Fitting a minibinder to free methionine-R-sulfoxide reductase

An isoleucine near the N-terminus was the most distinctive residue of this site, with several side chains of the starting binder gathered around it. It belonged to our target, bacterial free methionine-R-sulfoxide reductase, and the binder was an 82-residue helical miniprotein. Every structure and outcome I'll describe came from computation, with no affinity ever measured.

The target: MAETLILPATDDRKERYAVLLPQVEALVGSESDAIANMANVAAVLWQAFGFFWTGFYRVVGDTLVLGPFQGPLACTRIGFGKGVCGTAWAERKSQLVPDVEAFPGHIACNSSARSEIVVPVFDTAGNVAAVLDIDSDRPDDFTETDIACLEEWMRKIGRRLL

The starting binder: ESLAERLNRALEDADSAIEFLEEFPQYAEPLLRIYQMRIGRLAAQDPDGELEEELEELMERYARTAEFLLRLAAERAEEEAQ

Predicted structure:
């Protein structure tokens, strides 16, 4: 049975992230399996914002491996320091990309993606263990508001995704 | 007042939770889920009972909200049976 989300009628992203956070905390707090939690977080973001692609990549050895996602087919493996996701991993910080075609070394898994954000998920040792990756088919679709809100999400719930 | 602010009040006060659900009855399940998680988290953080008053207050909010929803569900079941 599909869960109902509390969502405002407006397109105000800061409000949407704020309304969603306690609901996401409840979803992941009641489930111990990391894959299930990643899947639900990706689905919540996809449903609530209508992003072109929302998903996770997991650090497995020396590569990022595709985790749960919503959207079209994606690259299954991304190297350390490669593309936006690999750069977020290597730099240990979020990436805000207004134009993916202007990002040096961008990996184009889908030609419809125009802008992108990537937010790292840290384990208890402080290492990047996964990244949250969101693509939009609109140029310049993300701002520092998206980054700040999603970094807060990952700070509060990221341990439930690992 | 934003929906986020209204939701936050509904999580801090039973009368506000009931008022919220009177306007948004479709949000009953997600609201109760948040309460259940918070109760469970608070109980797990307080094995010695030092936060008993806070936990009891949160449980009372949940109970009042859940009781309201049971009454709402019963009213809807009668309407559908007609």
């Amino acid at each position: 049975m599909a869960e109902t989300l509390i969502l405002p009628a407006t397109d105000d992203r800061k409000e949407r992230y704020a309304v969603l956070l306690p609901q996401v905390e409840a979803l992941v707090g009641s489930e111990s399996d990391a894959i299930a939690n990643m899947a639900n977080v990706a689905a919540v973001l996809w449903q609530a914002f209508g992003f072109f692609w929302t998903g996770f990549y997991r650090v497995v050895g020396d590569t990022l491996v595709l985790g749960p996602f919503q959207g079209p087919l994606a690259c299954t493996r991304i190297g350390f320091g490669k593309g936006v996701c690999g750069t977020a991993w290597a730099e240990r910080k979020s990436q805000l990309v207004p134009d993916v075609e202007a990002f040096p070394g961008h990996i184009a898994c889908n030609s419809s993606a125009r802008s992108e954000i990537v937010v790292p998920v840290f384990d208890t040792a402080g290492n990047v263990a996964a990244v949250l990756d969101i693509d939009s088919d609109r140029p310049d679709d993300f701002t520092e508001t998206d980054i700040a809100c999603l970094e807060e999400w990952m700070r509060k719930i990221g341990r439930r995704l690992l | 007042e934003s929906l986020a602010e209204r939701l936050n009040r509904a999580l801090e006060d039973a009368d506000s939770a009931i008022e919220f659900l009177e306007e948004f009855p479709q949000y009953a399940e997600p609201l109760l889920r948040i309460y259940q998680m918070r109760i469970g988290r608070l109980a797990a953080q307080d094995p010695d009972g030092e936060l008993e008053e806070e936990l009891e207050e949160l449980m009372e909010r949940y109970a009042r909200t859940a009781e309201f929803l049971l009454r709402l569900a019963a009213e809807r079941a009668e309407e559908e049976a007609q």

The binder's first and third helices lay against the target's N-terminal loop, which carried that isoleucine, I6, and the helix following it. Each trial edited the best design so far, which I'll call the reference.

Trial 1. N8->A and Q45->R changed the binder's first and third helices, where neither old residue had a lasting target contact. I'd call the pair a predicted winner for binding, and both were kept. Neither new residue settled against the target, so the contacts left the gain unexplained.

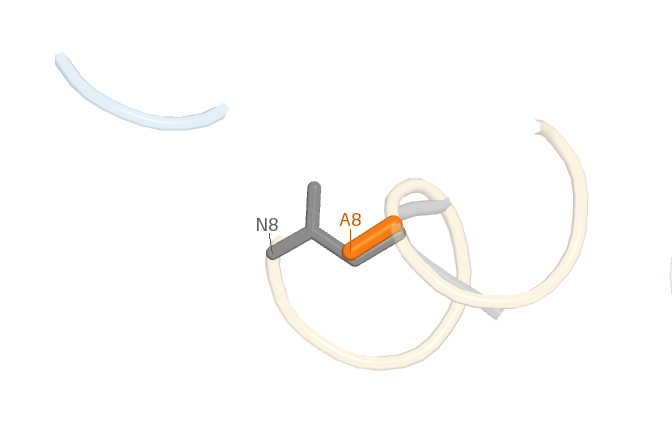
The binder's N8->A, with no target residue near enough to draw; close-ups show old side chains in gray, new ones in orange and target residues in blue. These views use one predicted model apiece and draw its polar contacts as dashes; the discussion ignores those that don't recur across predictions.

Trial 2. P30->G replaced a proline resting on target T4, L5 and I6, while L55->I lay outside the interface. After these edits, the modelled binder held on more loosely than the reference, and both were dropped. Glycine only grazed T4 and I6, the pose moved, and binder L3 lost its contacts with target P8 and E15. Losing the proline ring's nonpolar surface was the likely cost.

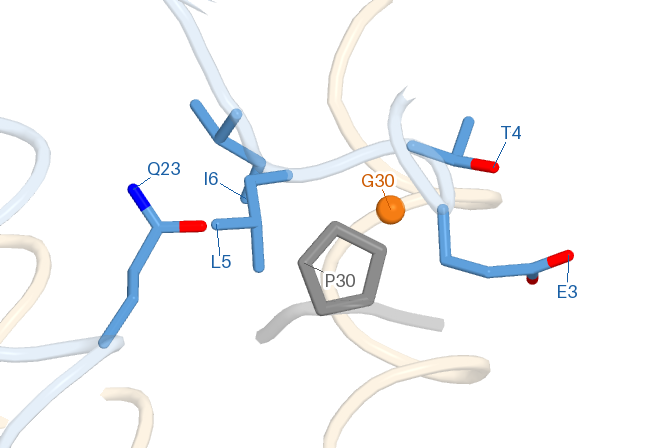
P30->G beside target T4, L5 and I6.

Trial 3. S2->K changed a residue just brushing target E15, and I34->Y one seated against target P22, Q23 and A26. Predicted affinity fell steeply, so the reference stood. No reliable binding arrangement emerged. Tyrosine may have been too bulky for that seat, though it was not tested alone.

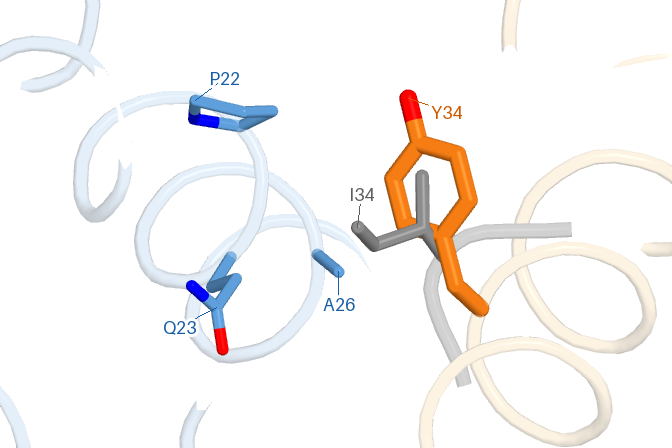
I34->Y overlaid on the earlier pose, with target P22, Q23 and A26.

Trial 4. R41->N replaced a third-helix arginine with no persistent hold on the target. This binder was expected to bind more avidly, and it became the reference. N41 lay against target S30 and hydrogen-bonded to it, suggesting that a short amide suited the serine's small polar side chain. The pose also shifted: binder A8 reached target P22, while some contacts went, including hydrogen bonds from binder L3 and R33.

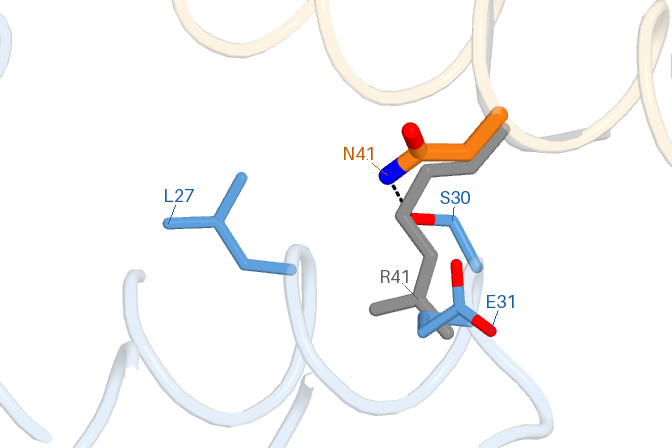
R41->N near target L27, S30 and E31, with the old binder overlaid on the new pose.

Trial 5. E29->D shortened a residue skimming target A2, and M37->A trimmed one lying on target T4 and L27. I'd call the pair neutral for predicted binding, and neither was kept. D29 stayed clear of the target, while A37 met A26 in a shifted pose. Contacts gained and lost elsewhere may have balanced out.

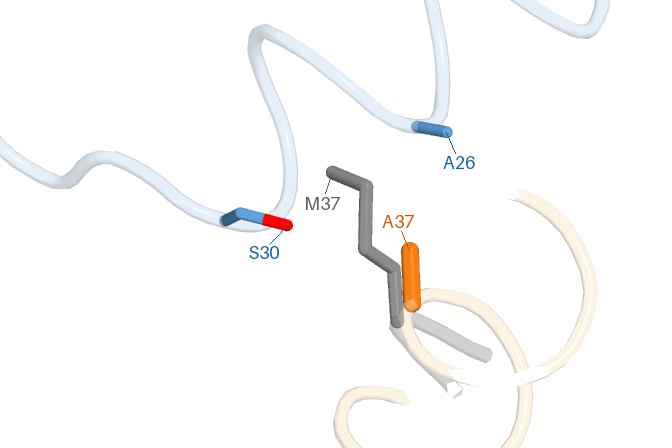
M37->A near target A26 and S30, with the old binder overlaid on the new pose.

Trial 6. R33->H and R38->Q replaced two arginines, the first touching target T4 and the second A26 and S30. Afterwards, the binder was predicted to hold on more tightly, and both edits went forward. The partners stayed the same. Perhaps shorter, less charged side chains suited these small neutral residues, but I couldn't divide the credit.

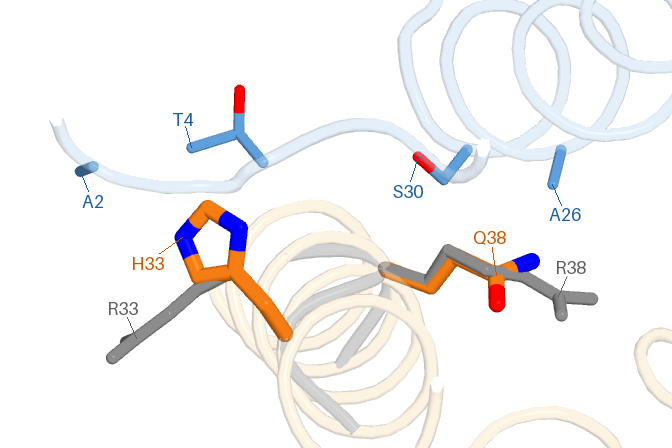
R33->H and R38->Q with target T4, A26 and S30.

Trial 7. L7->V shrank a binder residue set among target I6, P22 and Q23, and E78->R reversed a charge away from the site. Predicted affinity went up, and the reference took both edits. V7 kept the same partners, while binder F20 gained contact with target I6 and binder P30 with L5. The compact valine may have let the surfaces settle closer, although R78 could also have contributed.

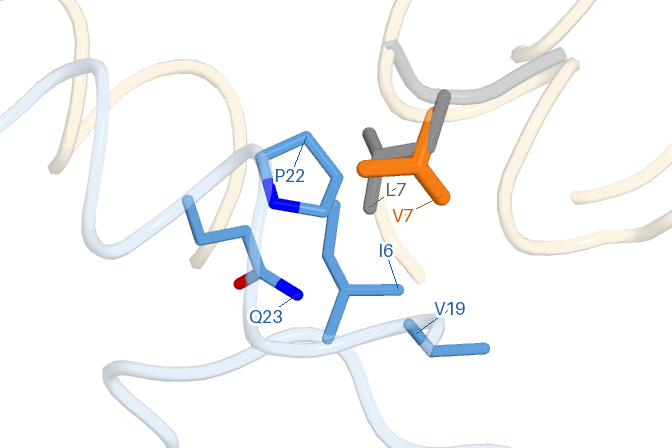
L7->V among target I6, V19, P22 and Q23.

Trial 8. E29->F changed a residue glancing off target E3, while P47->E and R61->L lay off the interface. This variant was expected to bind more avidly, and all three edits were carried forward. F29 still only brushed E3, and the others remained out of contact. Removing an acid near a target acid might have helped, but the contacts offered no clear explanation.

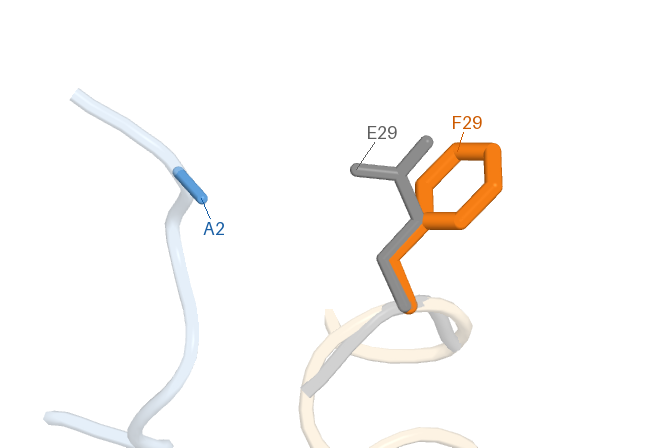
E29->F near target A2.

Trial 9. A4->E enlarged a residue against target A18 and V19, and V7->I one against I6, P22 and Q23. I'd call this pair a predicted loser, and it was set aside. E4 exchanged V19 for P22, I7 exchanged Q23 for V19, and binder A8 came off P22. This largely nonpolar face probably favored small side chains, with the new charge another possible cost.

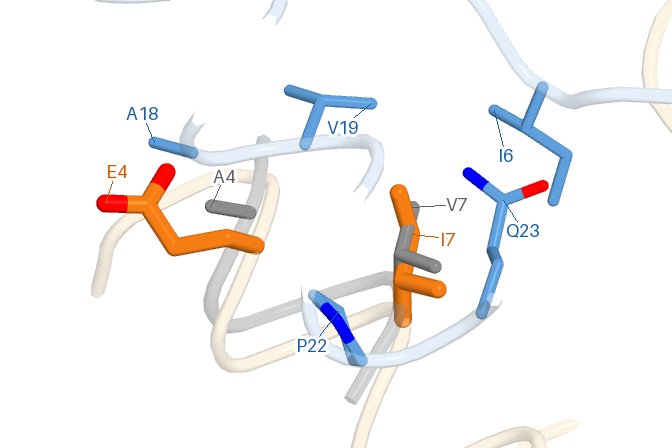
A4->E and V7->I facing target I6, A18, V19, P22 and Q23.

Trial 10. L3->K and L42->Q replaced two binder leucines, one on target P8 and V19, the other on S30. With these edits, the modelled grip was far looser, and neither survived. K3 lost P8, Q42 hardly reached S30, and binder R45 lost a hydrogen bond it had by then formed with target S32. Placing a charge on the hydrophobic P8 and V19 patch was a plausible cause, though either edit could have mattered.

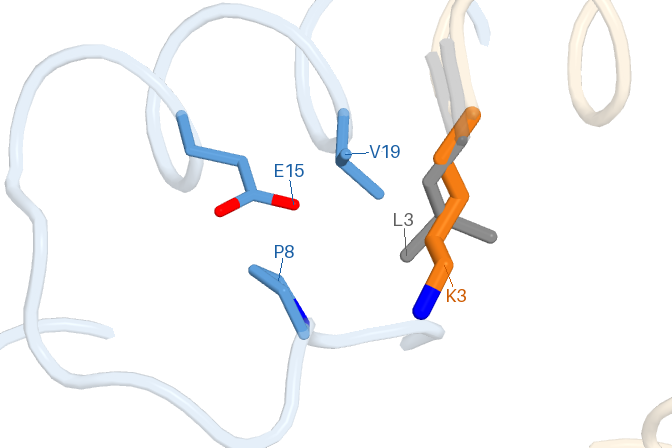
L3->K beside target P8, E15 and V19.

Trial 11. P30->V altered the binder's contact with target T4, L5 and I6, and I34->M its contact with Q23. Predicted affinity went down, leaving the reference unchanged. V30 additionally reached target E3 and M34 reached L27, but binder H33 left T4, and binder R45 came near the similarly charged target R160. Broader contact evidently did not ensure a better fit; as in trial 2, the proline's particular shape may have been missed.

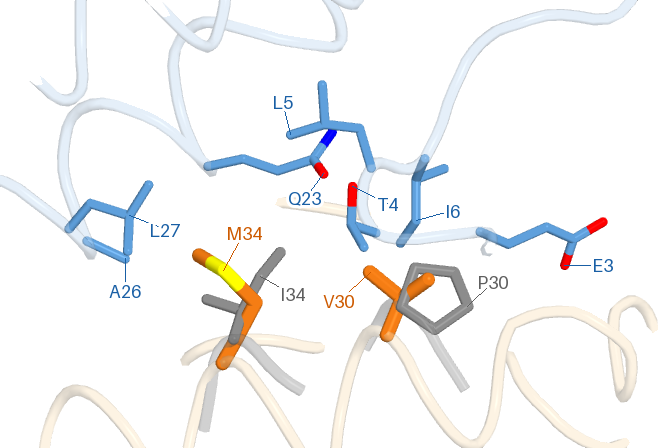
P30->V and I34->M with target E3, T4, L5, I6, Q23 and L27.

Trial 12. L31->F enlarged a residue on target I6, and N41->D put a charge on the hydrogen-bond partner of target S30. The result was expected to bind far less avidly, and was discarded. D41 kept that bond but sat close to target E31, inviting repulsion between acids. F31 still touched I6, yet may have crowded out binder F20, which lost it. Binder V7 also left Q23, and R45 lost its bond to S32.

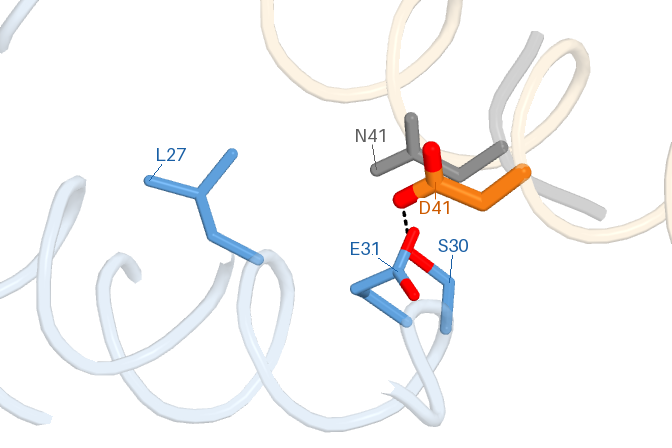
N41->D near target L27, S30 and E31.

Trial 13. V7->R replaced the valine among target I6, P22 and Q23. R45->D replaced an arginine that lay along target E31 and S32, hydrogen-bonding to S32 and the backbone of S30. I'd call the pair a heavy loser for predicted binding, and the reference stayed. The complex could not be modelled with confidence. Arginine likely overfilled the valine's space, and aspartate would have brought an acid toward E31; either might have sufficed.

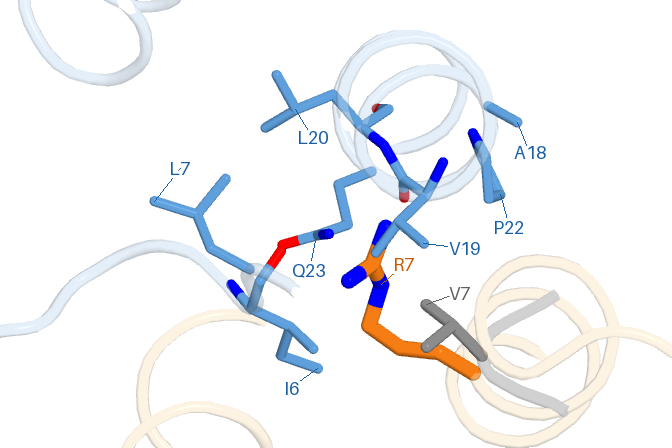
V7->R overlaid on the earlier pose, among target I6, V19, P22 and Q23.

Trial 14. N41->K, on its own, changed the asparagine bonded to target S30. After this edit, the binder was predicted to hold on more loosely, so N41 remained. Lysine touched S30 and E31, but its hydrogen bond went to the backbone of target L27. Taken with the earlier arginine and aspartate, this suggested that a short, neutral partner for S30 mattered more than a positive charge near E31.

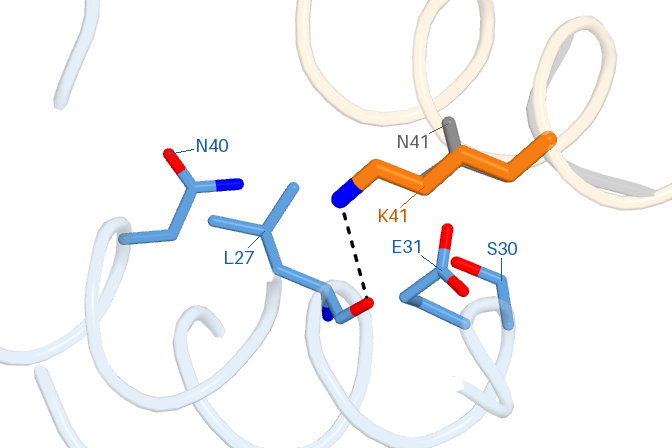
N41->K near target L27, S30, E31 and N40.

Trial 15. L3->Y changed the leucine on target P8 and V19, F20->S the phenylalanine on I6, and P30->K the proline on T4, L5 and I6. Predicted affinity dropped sharply, and none was retained. No dependable pose was found. Together the edits probably dismantled the nonpolar cover over the target's N-terminal loop, though I couldn't single one out.

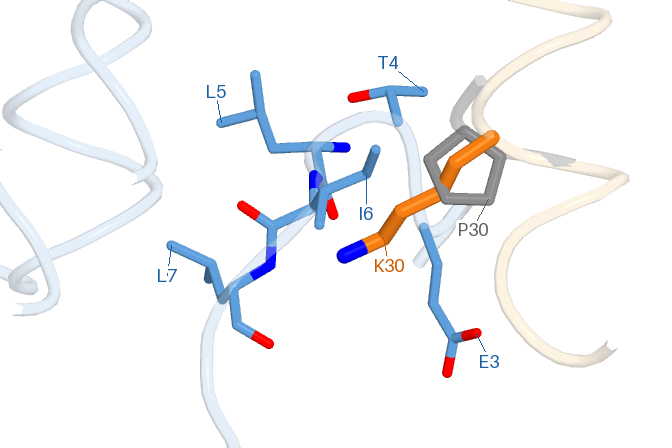
P30->K overlaid on the earlier pose, with target T4, L5 and I6.

Trial 16. Q38->T shortened a residue resting on target A26 and S30. This binder was expected to bind about as avidly as the reference, which kept Q38. Threonine preserved both contacts and added target L27, so the position seemed to accept either neutral polar side chain.

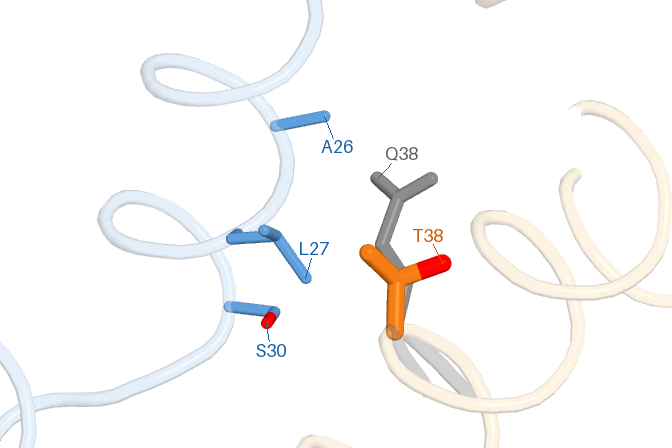
Q38->T beside target A26, L27 and S30.

Trial 17. A8->S added a hydroxyl to the alanine against target P22. I'd call it neutral for predicted binding, and A8 stayed. Serine kept the contact, presumably being small enough for the same space.

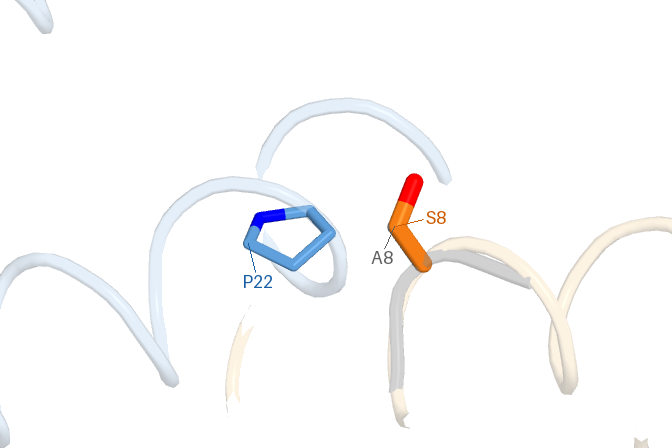
A8->S beside target P22.

The best design overall was the one from trial 8, with a confidently modelled interface and much stronger predicted binding than the start. It carried L7->V, N8->A, E29->F, R33->H, R38->Q, R41->N, Q45->R, P47->E, R61->L and E78->R.

Its sequence: ESLAERVARALEDADSAIEFLEEFPQYAFPLLHIYQMQIGNLAARDEDGELEEELEELMELYARTAEFLLRLAAERAREEAQ

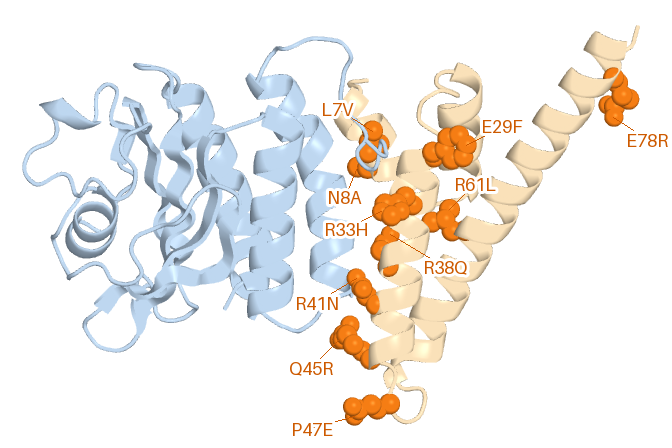
The final complex, with the target pale blue, the binder pale orange and side chains that differ from the start as orange spheres.

So what did this target want? At its N-terminal loop, the predictions favored nonpolar cover: binder F20, Y27, P30 and L31 around target I6, with Y27 also bonding to the target's L7 backbone, and binder L3 across target P8 and V19. Along the target's helix, they favored compact side chains at binder positions 4, 7 and 8, and isoleucine at 34 against Q23. At target S30 through S32, they favored a neutral polar residue at binder position 38, asparagine at 41, leucine at 42 and the hydrogen-bonding arginine at 45.

The predictions argued against replacing binder P30, adding bulk or charge at the snug nonpolar contacts, bringing acids toward target E31, and putting long basic side chains at binder position 41. Of these preferences, the one at 41 was the firmest, because most of the others rested on edits made together.